# Fitting a minibinder to a CENP-V/GFA domain

How can one small protein cover a surface that mixes oily side chains with charges and exposed backbone? That was the problem posed by this site on a CENP-V/GFA domain-containing protein from Gammaproteobacteria. Nonpolar groups generally need a snug fit, while polar groups need partners to replace the water they lose.

Target sequence: MENIKGSCLCGSVEYEIVDDLKYAGYCHCSECRRWTGSPFSASGGVAATDFTLLKGKEHLKSYKKGVNSDAYFCQQCSSMVYGDVPDYGMTYVLLGTLDTSPTLRPQWHIYTDYKVDWFEISDNLPQHKENIT

Starting binder, 92 residues: GLIIKLSELSPEQRQQLYRIMFMVMQAEEKGMDPKVALKALKKLPQVAPNNKEKIEKLLKKAEKLVKKNKPRMLMILEGDSIRVIVKDKDEN

In silico complex, binder last:
């Protein structure tokens, strides 16, 4: 199985993952919208042991986004790249930072109660007002 | 605690297990009412029937901690297994 590489906008941070996402989805909550500057975040999680930071650790800064999780961004270009959820042995990546497409595609839209009215969902994925069920 | 071996599960059961893990992770990381994560954990017996008795024991512990508003619920992916832990969040 070939690994998938990802990077920040300026290329200072590079990583790779094994192509074995355990989940992937779109989150429309207000935190994700503000965090990305977009209608939603698109992320997918791998086992933490399936994530490798290849370059640019010195350019990474973190933001404590969850109760016990950190989100990492490149201080040079502001790209949000990935985050750790150590209580779950998981690392998630922002799918837009991947160089090639993962096998597992987004599975759902969550927190659609907070979706902006100027964006229309046009796929047939399950939509959840809050967390999946 | 409870260890669920992925090799003992069908592909569909693994998919459902990762779904449960995501539900619990989202609830815990967003600081939601502990009953939300507990509801997700209650789906485990159907997904991992070989572990049913250990899961039921874990769920009873989880219910007691939720009443005290002190649970920490973890589902830790470790190689070929997921370790499920429910404990008092004031313990290490």

All structures and binding outcomes here were computed, and none was measured.

The binder's first helix set F22 among target Y23, W108, I110 and I132, and M25 against target Y23, V85 and Y88. Binder E29 hydrogen-bonded to target V67, N68 and S69. On the binder's second strand, R72 formed a salt bridge with target D87, and L77 shared a backbone hydrogen bond with target Y88.

Each mutant was made from, and compared with, the incumbent, meaning the best design so far.

## 1. M75D

Under M75D, predicted interaction with the target was disfavoured, and the starting design remained the incumbent. This strand methionine had rested against target Y88, which aspartate hardly reached. A short, charged group was probably a poor cover for the ring.

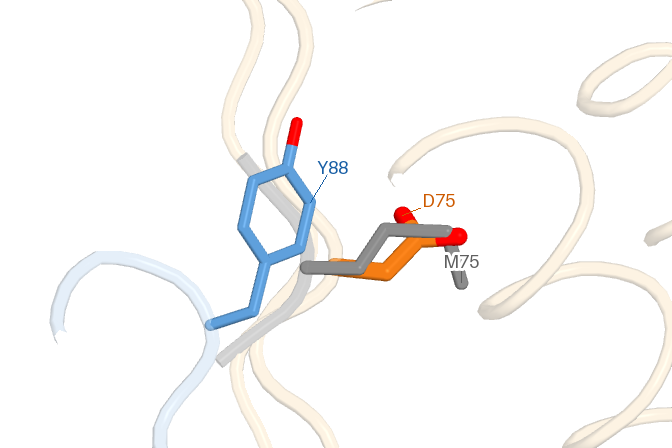
M75D beside target Y88, with the old side chain gray, the new one orange and the target blue. The close-ups each come from a single predicted structure, whose polar contacts are dashed; the text counts only contacts that most of the models share.

## 2. G31A and M32I

With G31A and M32I, computed binding strength shrank sharply. These loop positions had only brushed target V67, Y111 and E130, and now made no lasting contact. Both swaps restrict the backbone, so either might have strained the loop.

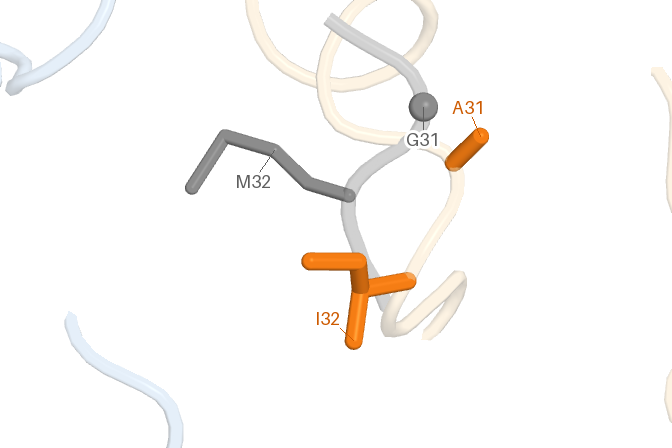
G31A and M32I, with the old binder laid onto the new pose and no target residue near enough to draw.

## 3. F22W and E28R

Predicted affinity with F22W and E28R fell far below the incumbent's. In the first helix, tryptophan kept phenylalanine's neighbours, while arginine gained a salt bridge to target D87 and a hydrogen bond to target Y88. However, binder R19 and M23 lost contacts with target T133. Attractive new bonds did not guarantee a better interface.

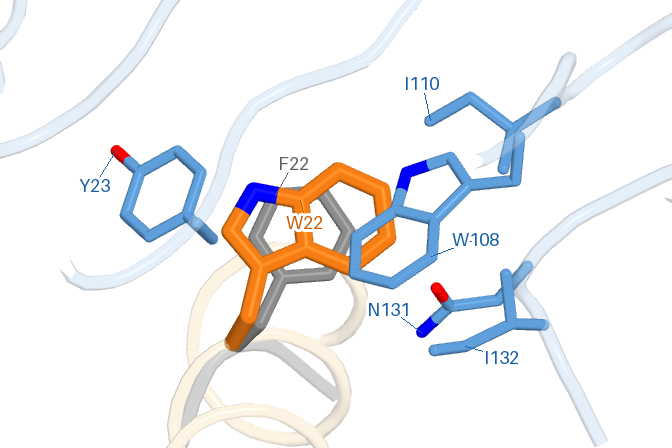
F22W among target Y23, W108, I110, N131 and I132.

## 4. K30R

With K30R, modelled binding suffered badly. Lysine, at the helix's end, had leaned on target Y111. Arginine instead met target C29 and formed a salt bridge with target E31, but also approached the positive target K65. The binder shifted, and F22 lost target I132, which may have outweighed the new charge pair.

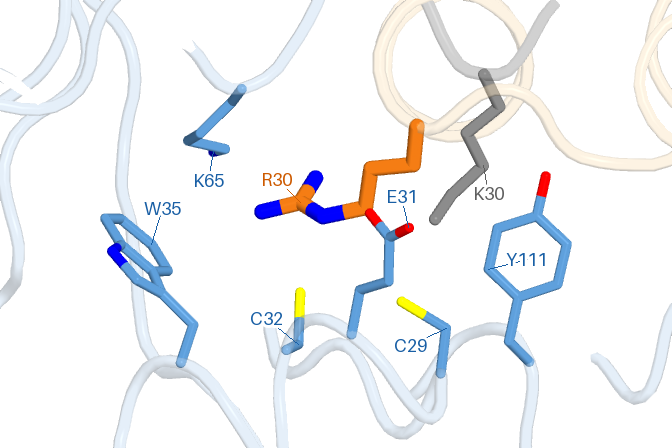
K30R with target C29, E31, K65 and Y111 among its neighbours.

## 5. Q26M

Under Q26M, predicted interaction was essentially unaffected. The new helix methionine kept glutamine's contact with target N131 and also reached target Y111. The extra contact brought no clear benefit, and the swap was not kept.

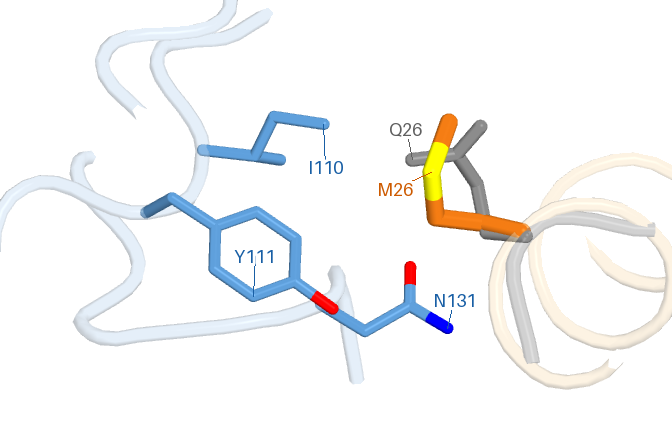
Q26M near target I110, Y111 and N131.

## 6. Y18E and V24I

For Y18E with V24I, expected binding strength dropped steeply. These helix positions had lain against target K22 and Y88 respectively, and both contacts faded as the binder moved. Although opposite in charge to that lysine, glutamate formed no salt bridge with it.

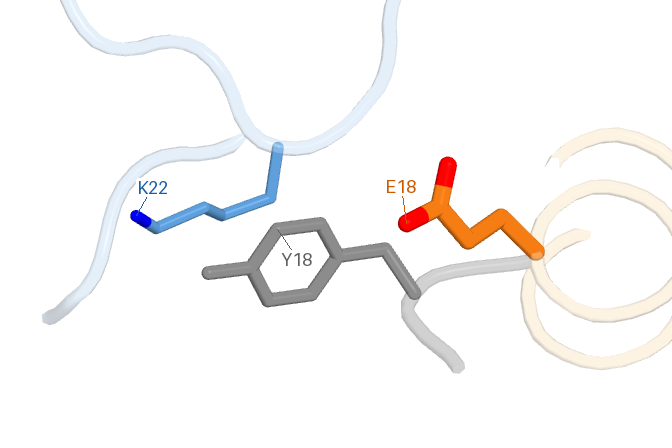
Y18E beside target K22.

## 7. F22M and L74I

F22M with L74I brought a decline in predicted affinity. The strand isoleucine still met target D87, but the helix methionine lost target I110. A flexible chain may have filled this hydrophobic patch less well than a ring, though neither swap was tested alone.

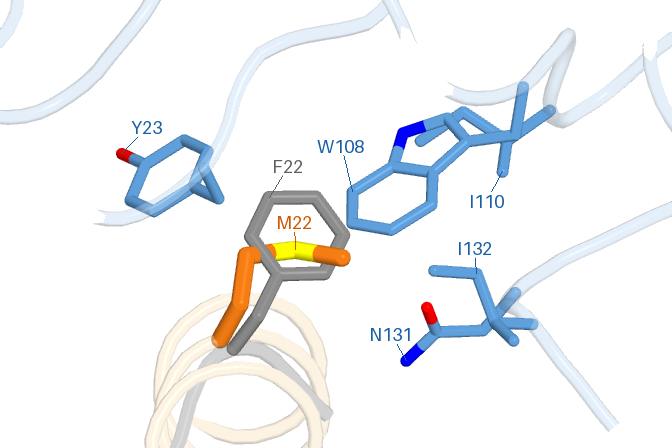
F22M among target Y23, W108, I110, N131 and I132.

## 8. M73I

With M73I, computed binding suffered greatly. This strand position kept its backbone hydrogen bond to target Y88, yet the binder shifted, and R19 and F22 lost target I132. The local contact did not explain why.

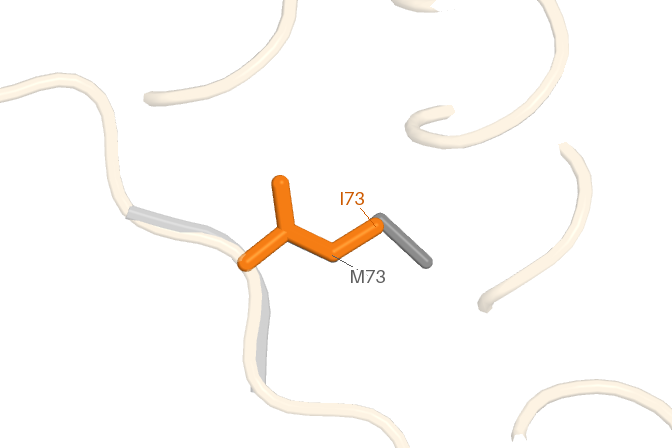
M73I, with the old binder laid onto the new pose and no target residue near enough to draw.

## 9. E29I and K30F

Under E29I and K30F, modelled interaction stayed about level, so the incumbent stood. Isoleucine gave up glutamate's side-chain hydrogen bonds but kept the backbone-to-backbone bond with target V67, while phenylalanine met target K65 instead of Y111. Either those polar bonds were worth little, or new contacts compensated.

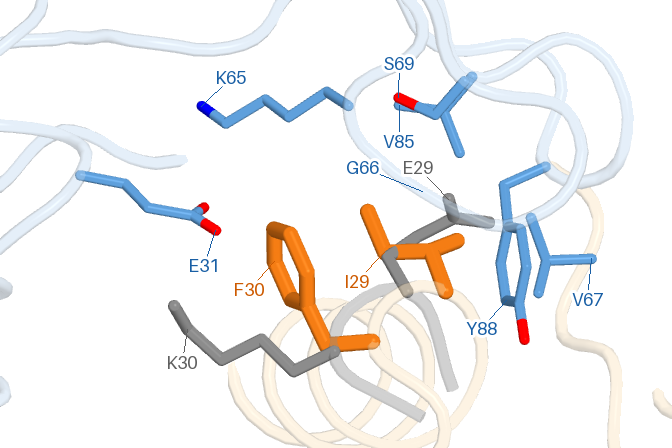
E29I and K30F amid target residues including K65, V67, S69 and V85.

## 10. V24A and E28D

For V24A with E28D, predicted binding strength shrank severely. Aspartate hydrogen-bonded to target N68 and Y88, but alanine largely lost valine's contact with that tyrosine, and the binder changed position. Lost nonpolar cover was one possible cause.

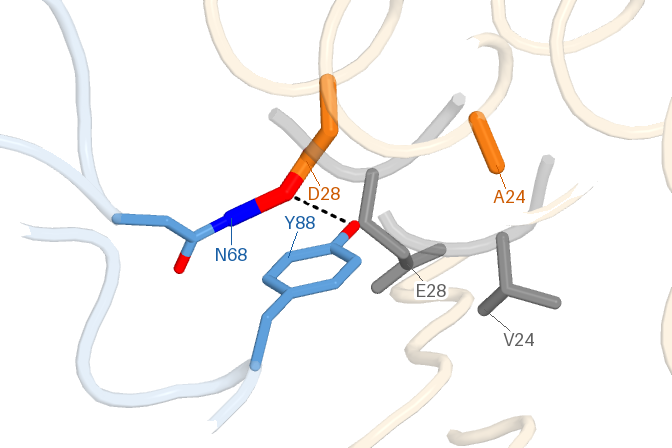
V24A and E28D near target N68 and Y88.

## 11. A27V

With A27V, computed affinity showed no real departure from the incumbent's, and alanine stayed. Both residues only grazed target N131 from the helix, so the added bulk apparently found little to cover.

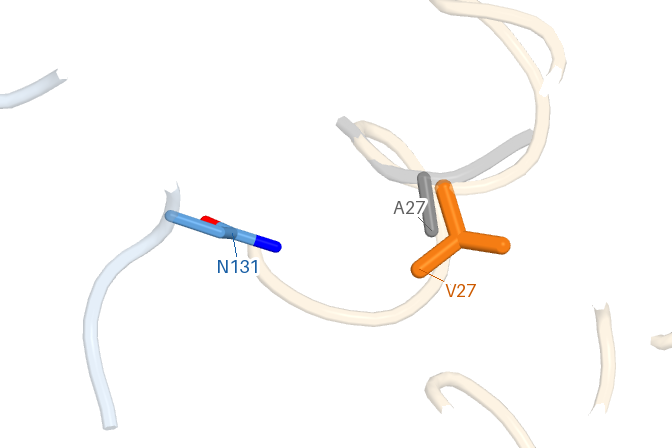
A27V beside target N131.

## 12. E28K and E29T

With E28K and E29T, predicted binding suffered. Lysine lay against target V67 and Y88, while threonine retained only the backbone bond to that valine. Mutant 9 had absorbed a similar loss at position 29, so the missing hydrogen bonds were an incomplete explanation.

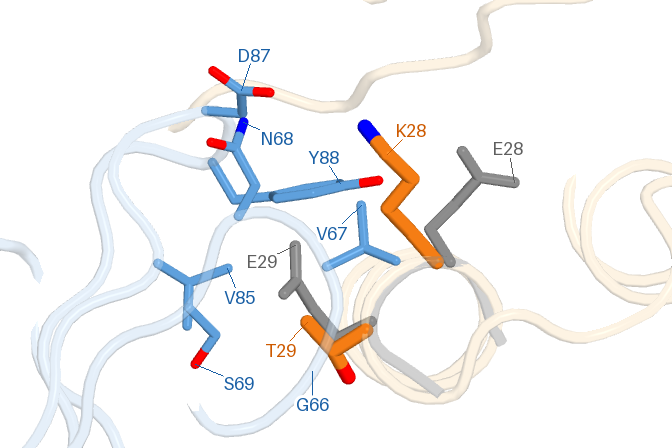
E28K and E29T amid target residues including V67, N68, S69 and Y88.

## 13. Y18M and M32L

Under Y18M and M32L, modelled interaction was strongly disfavoured. Methionine preserved the helix contact with target K22, and the loop leucine merely skimmed target Y111. Binder R19 and F22 lost target I132, but the swapped residues' own contacts offered no clear cause.

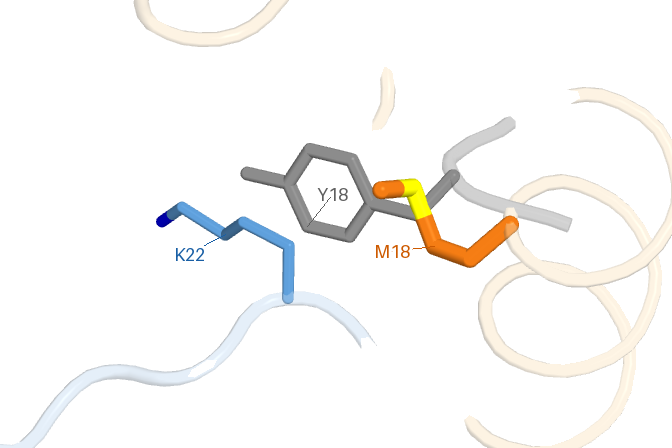
Y18M beside target K22.

## 14. E28A

For E28A, expected binding strength fell sharply. Glutamate had made only glancing contact with target V67 and Y88, and alanine likewise just brushed the tyrosine. Binder Q26 lost target N131, but such modest changes did not account for so large a drop.

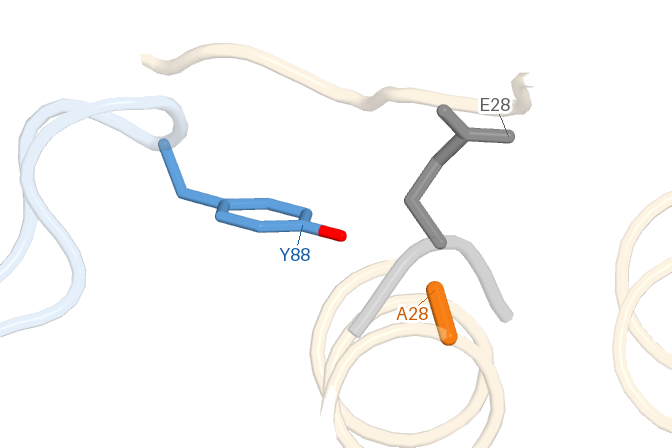
E28A beside target Y88.

## 15. M32E

M32E improved predicted affinity, and this mutant became the incumbent. The loop methionine had scarcely reached target Y111 and E130, whereas glutamate hydrogen-bonded to target Y111 and N131. These bonds plausibly outweighed repulsion from target E130, and neither the isoleucine nor the leucine side chain tried earlier could have formed them. Binder E28 also gained a hydrogen bond to target N68.

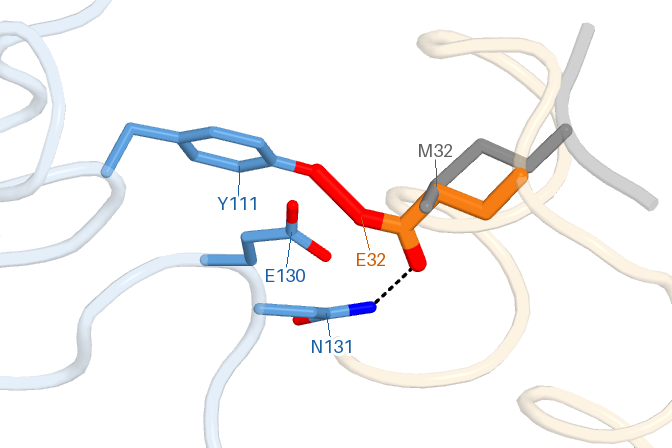
M32E near target Y111, E130 and N131.

## 16. E28D and E53G

With E28D and E53G added to M32E, computed binding was about the same, and neither swap was kept. Aspartate reproduced glutamate's hydrogen bonds to target N68 and Y88, while position 53, in the third helix, made no stable contact before or after. This tolerance cast suspicion on V24A in mutant 10, although the backgrounds differed.

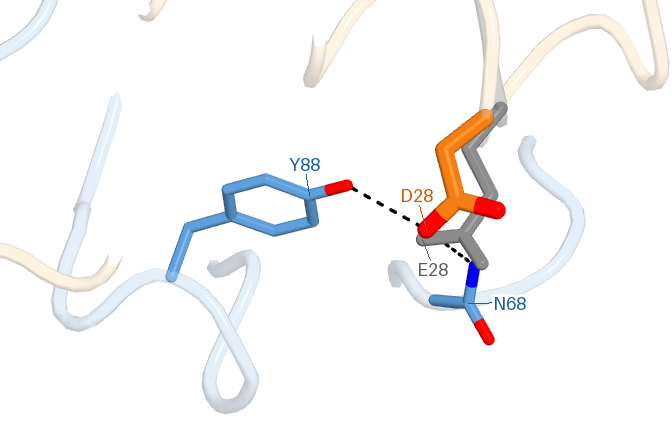
E28D near target N68 and Y88.

## 17. M21L and I76V

Under M21L and I76V, predicted interaction was favoured, and both swaps joined M32E. The helix leucine still met target M90, the strand valine still met target D87 and Y88, and binder L74 regained target D87. A neater fit was possible, but the contacts neither established the cause nor singled out one swap.

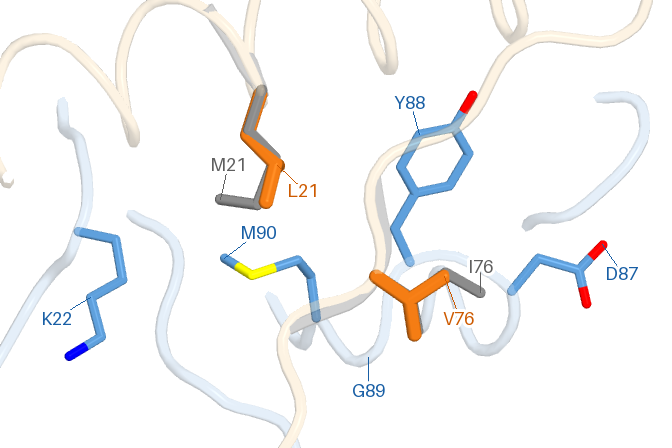
M21L and I76V near target K22, D87, Y88, G89 and M90.

## What this target wants

The best design overall carried M21L, M32E and I76V. It was predicted to bind better than the start, with a confidently modelled interface.

Final sequence: GLIIKLSELSPEQRQQLYRILFMVMQAEEKGEDPKVALKALKKLPQVAPNNKEKIEKLLKKAEKLVKKNKPRMLMVLEGDSIRVIVKDKDEN

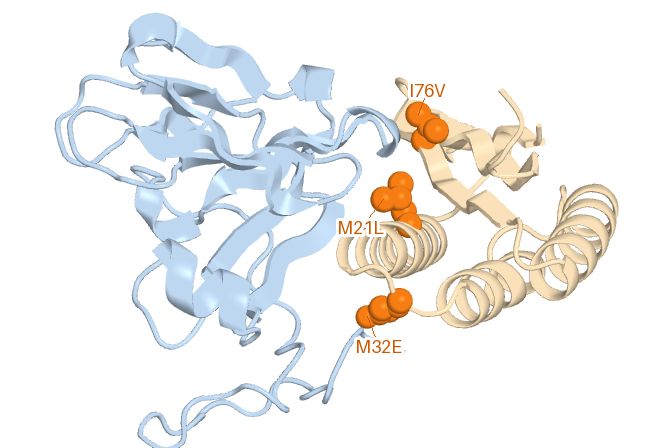
The final complex, with the target pale blue, the binder pale orange and the side chains changed by M21L, M32E and I76V as orange spheres.

The predictions favoured a hydrophobic helix face, with binder F22 among target Y23, W108, I110 and I132, binder L21 and M25 covering target M90, and binder Y18 against target K22. On the strand, they favoured nonpolar side chains at positions 74 to 77 around target Y88, while binder R72 kept its salt bridge to target D87.

At the polar edge, they favoured acidic hydrogen-bond acceptors: glutamate at binder position 32 for target Y111 and N131 and, alongside it, glutamate or aspartate at 28 for target N68 and Y88. Binder positions 26 and 27 tolerated the nonpolar swaps tried.

The predictions argued against M75D, K30R, M73I and E28A individually, and less directly against replacing binder Y18, F22 or V24, which were changed only in pairs. New contacts alone were a poor guide, and every mutant that shifted the binder's pose was predicted to bind far worse.